The binder covers a largely hydrophobic stretch of the target's C-terminal helix, together with a neighbouring patch of short strands. The target is a Lar family restriction alleviation protein from Photorhabdus, and the binder is an 80-residue minibinder. Every structure here is a prediction, and every effect on binding is computed from those models rather than measured.

Target sequence: MKDELNLPCECGGTAVLCWSLWGDKYSYRHKCVRCQDESISYDTPEESASAWMKRMSEAIENHFKTQ

Starting binder: SPMKRERVENLREQIMFIAKKAIERGYDRRALEEIMREVAKGPGARRLIRILRRLARRVRGDPKAHRLVKMLIRLAALAA

Here is the predicted structure of the unmutated complex.
């Protein structure tokens, strides 16, 4: 849990875990506090963190693919 | 933990990918091949931080690549 709260962003900033409550269900997402880039919502913090980390891997691959 | 192991494995794969692409682009082959050989030994997160700092120096001429490698340093620190 602690390691999933603050993740790096490709902009150099930090993405923080955010959540919303709808009725009795929580949803979770990450949002970079520097560039305001925000993911879609997931059912668990772990899914949100995994999705954010996959974005970062894709950014690396895309950079080197287009050059 | 299984999650940390997977993260470390993904970091090794990303370093290998970047090093290979940097060689193709004409960066210092000898230094990058040394990095690749060290990664092939299966290093943990703390050693990967040191390897990533060396990689960042080698790609300093590509500002976006440099920033992305520094992002990987932060990921390695979370897995340490």
């Amino acid at each position: 849990m602690k390691d999933e709260l603050n993740l790096p962003c490709e902009c150099g900033g930090t993405a923080v875990l955010c959540w919303s409550l709808w009725g009795d269900k929580y949803s979770y997402r990450h949002k970079c506090v520097r560039c305001q880039d925000e993911s879609i919502s997931y059912d668990t913090p772990e899914e949100s963190a995994s999705a954010w980390m996959k974005r970062m891997s894709e950014a690396i691959e895309n950079h080197f693919k287009t050059q | 933990s299984p999650m940390k192991r997977e993260r470390v494995e993904n970091l090794r794969e990303q370093i290998m990918f970047i090093a290979k692409k940097a060689i193709e682009r004409g960066y210092d082959r000898r230094a990058l091949e040394e990095i690749m050989r060290e990664v092939a030994k299966g290093p943990g997160a703390r050693r990967l931080i040191r390897i990533l700092r060396r990689l960042a120096r080698r790609v300093r001429g590509d500002p976006k690549a440099h920033r992305l490698v520094k992002m990987l340093i932060r990921l390695a620190a979370l897995a340490a």

Binder helix 1 runs along target M53, S57, I60 and F64. Helix 4 shares that surface and also reaches target P8, G12, G13 and T14 in the strands. Each mutant is compared with the baseline, the best design so far.

K64T+L75V is predicted to leave binding about the same, so the baseline stays. In helix 4, threonine touches target H63 just as lysine does. Valine keeps target P8 and M53 but no longer reaches M56, and binder R7 loses target M53. These small packing losses appear tolerable.

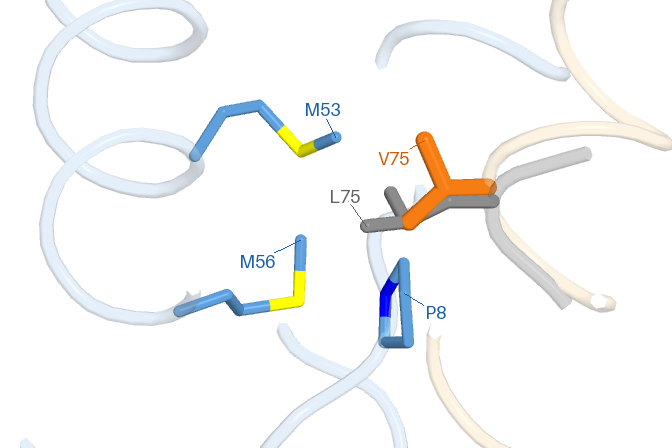
L75V, with the old side chain gray, the new one orange, and target P8, M53 and M56 blue. Each close-up shows one of several predicted models, with close polar atoms joined by dashes; a bond that most other predictions lack is treated as absent in the text.

D62Y+L72I is predicted to impair binding severely. Loop residue D62 originally hydrogen-bonds to target H63, while L72 in helix 4 rests on target I60. The mutant has no reliable docked arrangement, so a bulky ring in the loop and a β-branched residue in the helix are both only possible causes.

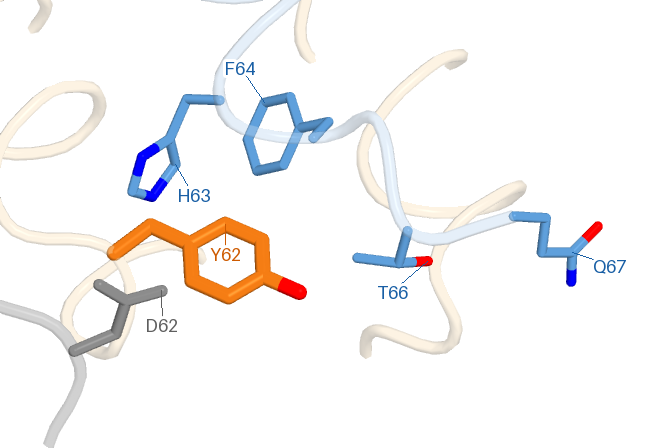
D62Y beside target H63, F64, T66 and Q67.

With R25K+L72S, the binder is predicted to bind more weakly. R25 in helix 1 normally hydrogen-bonds to target Q67 and the F64 backbone. Lysine has fewer ways to donate such bonds, and serine offers target I60 little hydrophobic surface, though the model is too uncertain to confirm either loss.

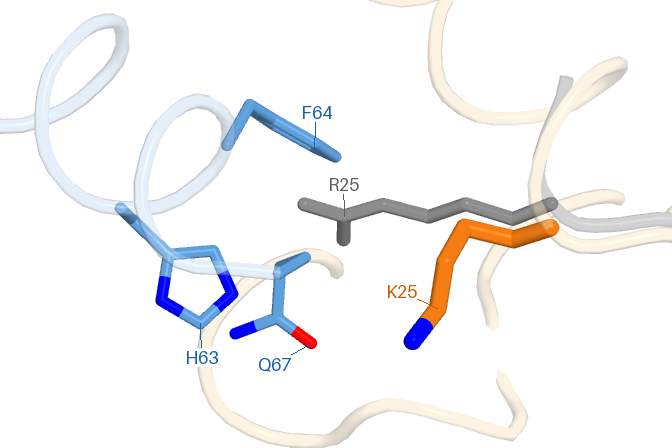
R25K near target H63, F64 and Q67.

Q14M+K21I is predicted to destabilize the complex greatly. These helix 1 positions start out against target S57 and F64, respectively. Both become more hydrophobic, yet the binder cannot be placed with confidence, which leaves no new contacts to explain the result.

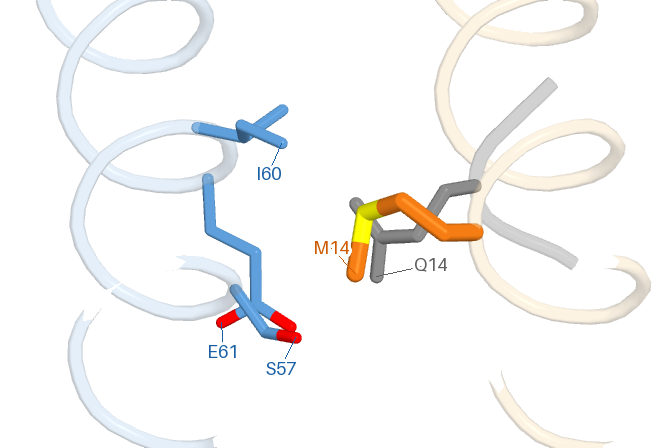
Q14M with target S57, I60 and E61.

The R7Q+I18E mutant is predicted to bind far more weakly. In the baseline, R7 lies against target M53 and I18 against target I60 and F64. The new placement is unresolved, but burying a carboxylate among those nonpolar side chains would plausibly be costly.

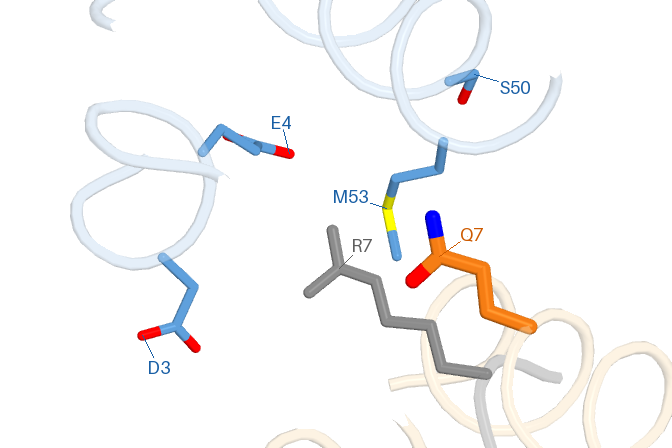
R7Q, overlaid on the earlier design's pose, with target D3, E4, S50 and M53.

R67Y+L75I, both in helix 4, is predicted to impair binding sharply. Tyrosine replaces an arginine that hydrogen-bonds to the backbone of target E10, and isoleucine changes the shape presented to target P8, M53 and M56. No dependable complex emerges, and the two effects cannot be separated.

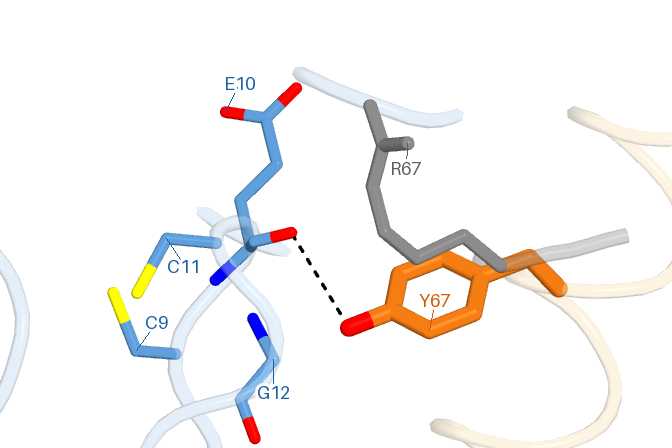
R67Y next to target C9, E10, C11 and G12.

Combining F17K+R25K is predicted to destabilize the complex badly. F17 in helix 1 spreads its ring over target I60, E61 and F64, and R25 holds the end of that same helix. Lysine probably reproduces neither role well, although the mutant's position is too doubtful to tell.

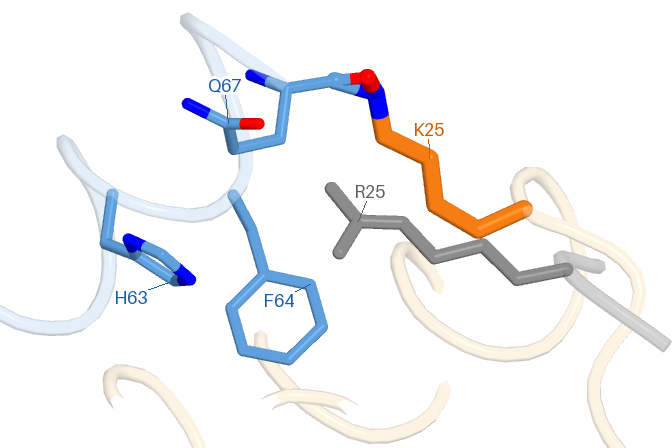
R25K alongside target H63, F64 and Q67.

A22L+A65L is predicted to improve binding and becomes the baseline. A22 in helix 1 has no consistent target contact, whereas L22 reaches target F64. In helix 4, A65 touches only target F64, and L65 adds H63. The larger side chains seem to enclose the target's aromatic ring from both helices, though neither can be credited alone. The gain comes despite binder K64 loosening from target H63, R67 from the target E10 backbone, and M71 from target I60.

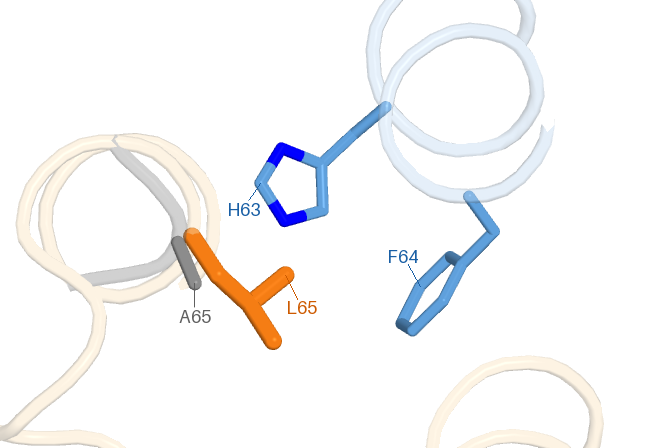
A65L with target H63 and F64.

On this background, F17M+R74K is predicted to bind more weakly. Methionine retains the contacts with target I60, E61 and F64. Lysine in helix 4 still touches target P8, but lacks arginine's hydrogen bonds to target T14 and the G12 and G13 backbone. Losing that network is a likely cost, since a flat guanidinium can bridge acceptors that a single amine cannot.

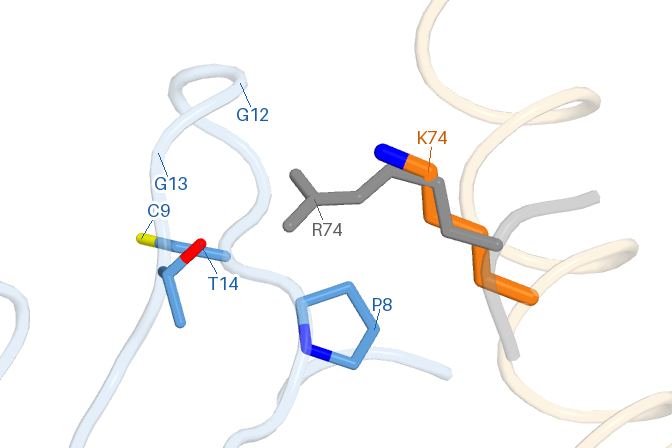
R74K among target P8, G12, G13 and T14.

F17V+L22N is predicted to impair binding heavily. Valine keeps target F64 but falls short of I60 and E61, and the polar N22 only grazes the target F64 ring that leucine covers. Binder R25 and R74 also lose their bonds to the backbone of target F64 and G12, respectively. Thinner hydrophobic packing may be loosening the wider interface.

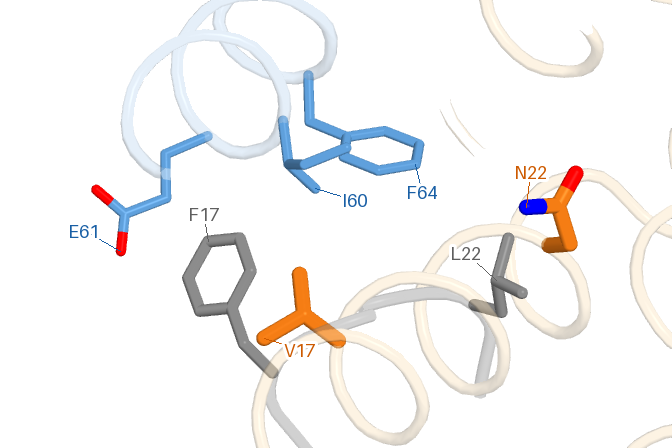
F17V+L22N facing target I60, E61 and F64.

A binder carrying L22V+L65R is predicted to bind much more weakly. Both leucines around target F64 are replaced, one by a shorter residue and the other by a charged one. The model settles on no trustworthy arrangement, which is consistent with that ring needing nonpolar cover.

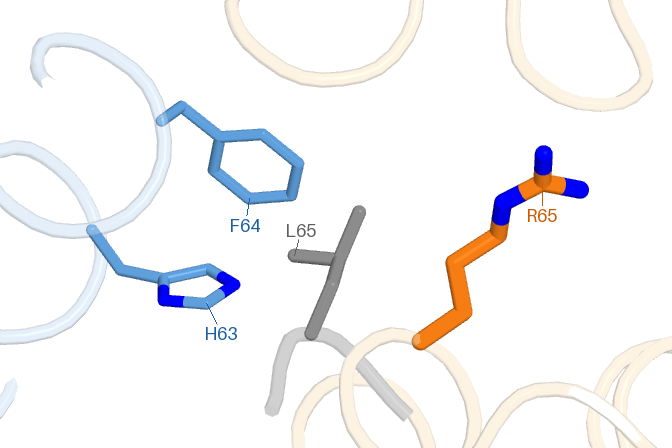
L65R beside target H63 and F64.

R7K+R74L is predicted to destabilize the complex severely. In this baseline R7 hydrogen-bonds to the backbone of target D3; lysine forms a salt bridge with D3 instead and stays on target M53. Leucine at 74 cannot make arginine's hydrogen bonds to the strands and hardly reaches target P8, making it the likelier cause.

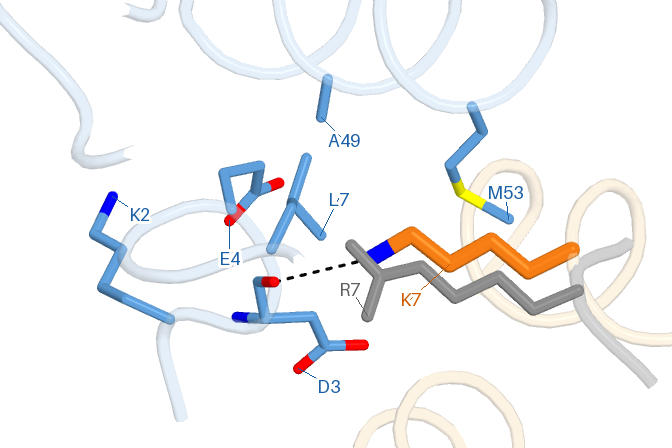
R7K with target D3, E4, L7 and M53.

F17M+K64E is predicted to impair binding. M17 again keeps target I60, E61 and F64, while E64 hydrogen-bonds to target H63, which K64 only brushes. Binder R25 and R67 also gain bonds, to target Q67 and the E10 backbone. These contacts do not explain the decline, but both mutants containing F17M lose ground, suggesting that a flexible chain is a poor substitute for the ring.

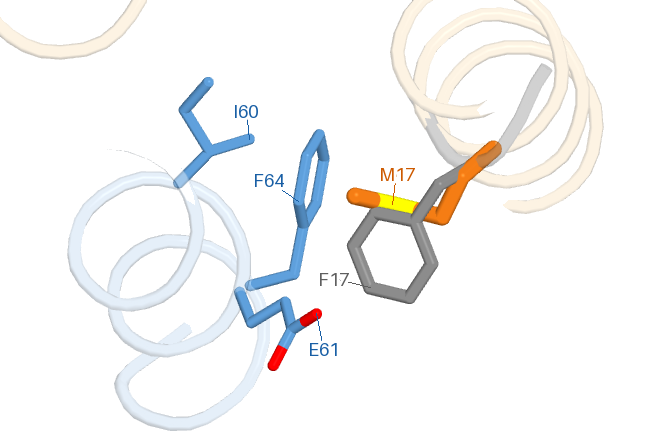
F17M against target I60, E61 and F64.

M3H+L72G is predicted to bind more weakly. Histidine, near the start of helix 1, preserves the contact with target E46. Glycine gives up leucine's packing on target I60 and only skims M56, probably leaving a gap and a more flexible helix 4. A new salt bridge from binder R7 to target E4, and contact between Q14 and target I60, do not make up the difference.

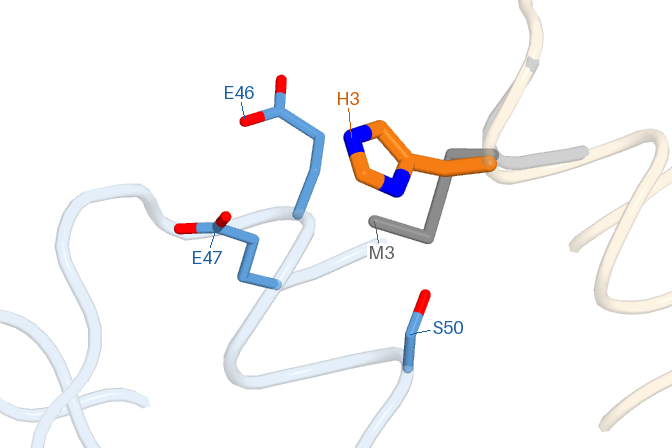
M3H, with the old binder overlaid on the new pose, near target E46, E47 and S50.

The pair I18V+K21V is predicted to impair binding greatly. V18 holds target I60 but loses F64, while V21 still touches that ring. Across the binder, L65 loses target H63, L68 loses target A59, and R74 loses its bond to target G12. Shortening these helix 1 side chains may therefore alter how helix 4 sits.

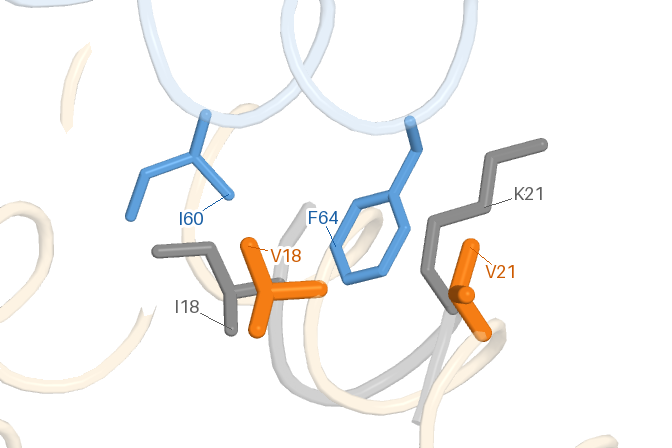
I18V+K21V with target I60 and F64.

F17K+L65M is predicted to destabilize the complex strongly. It puts a charge where phenylalanine covers target I60 and F64, and a more flexible chain where leucine meets target H63 and F64. The docking is uncertain, as with the earlier F17K mutant, which points tentatively to the lysine.

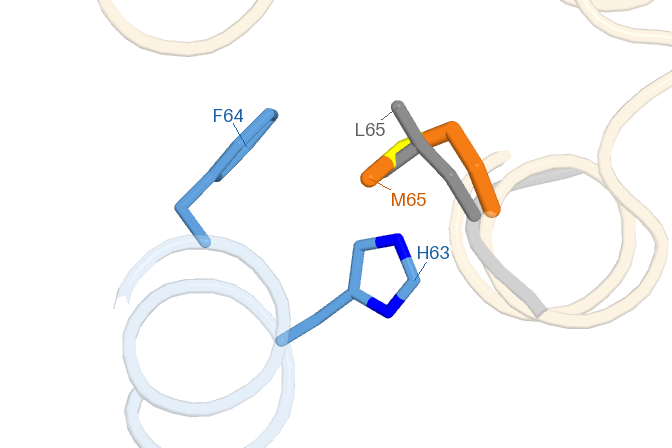
L65M next to target H63 and F64.

With R7N+Q14H, the design is predicted to bind more weakly. Asparagine stays on target M53 without arginine's bond to the D3 backbone. Histidine keeps target S57, adds a hydrogen bond to it and reaches I60. The contacts offer no clear explanation, although a small polar residue may be a poor partner for target M53.

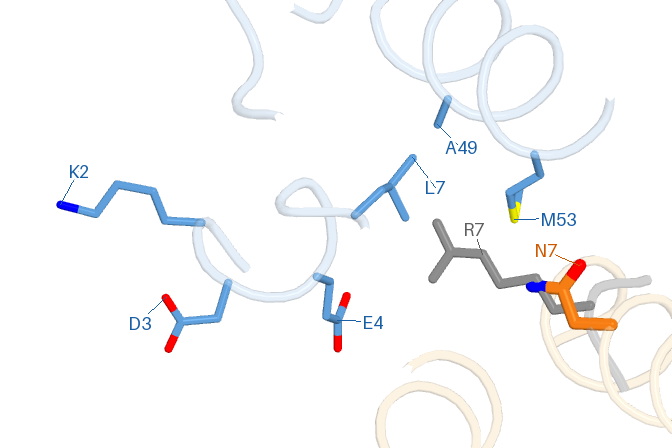
R7N near target D3, E4, L7 and M53.

R7I+K20E is predicted to bind far more tightly, and both substitutions are kept. Isoleucine also gives up the bond to target D3, but presents a wholly nonpolar side chain to target M53. Nearby, binder M3 moves from target E46 to A49 and M53, and binder E6 gains a hydrogen bond to target S50, suggesting a snugger fit for the start of helix 1. Position 20, further along that helix, has no persistent target contact before or after. It could still contribute through charge or helix stability, so the credit belongs to the pair.

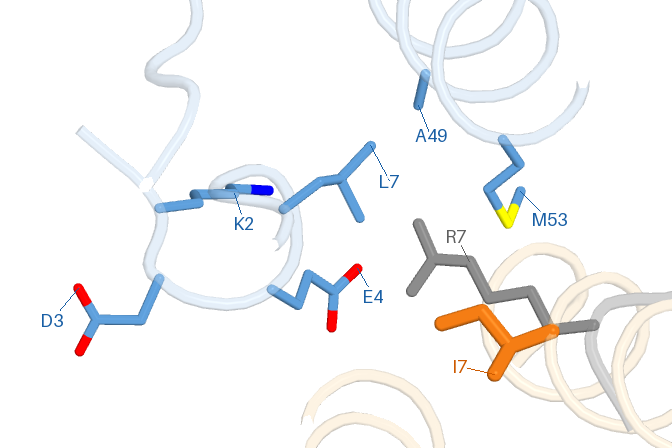
R7I near target D3, E4, L7 and M53.

The best design overall is R7I+K20E+A22L+A65L, which has a confidently modelled interface and is predicted to bind far more tightly than the start.

Final binder: SPMKREIVENLREQIMFIAEKLIERGYDRRALEEIMREVAKGPGARRLIRILRRLARRVRGDPKLHRLVKMLIRLAALAA

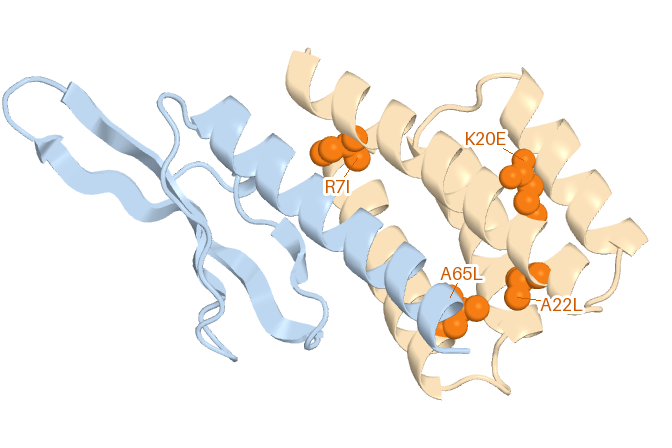
The whole final complex, with the target pale blue, the binder pale orange and the substituted side chains as orange spheres.

For this target, the predictions favor generous hydrophobic cover along the C-terminal helix. Binder F17, I18, L68 and L72 cover target I60, while leucines at 22 and 65 join F17, I18 and K21 around target F64. At the other end, they favor nonpolar M3, I7 and L75 against target M53, with glutamate at 20 accompanying the isoleucine. The preferred polar anchors are R74 on the target strands, R25 at the target F64 backbone and D62 beside target H63.

Because the substitutions come in pairs, individual preferences remain inferences. The models argue against replacing the ring at binder position 17 or the arginine at 74, shrinking 18, 22 or 72, and placing charge at 17, 18 or 65. They also give little reason to trade any of that packing for an extra hydrogen bond or salt bridge at the rim.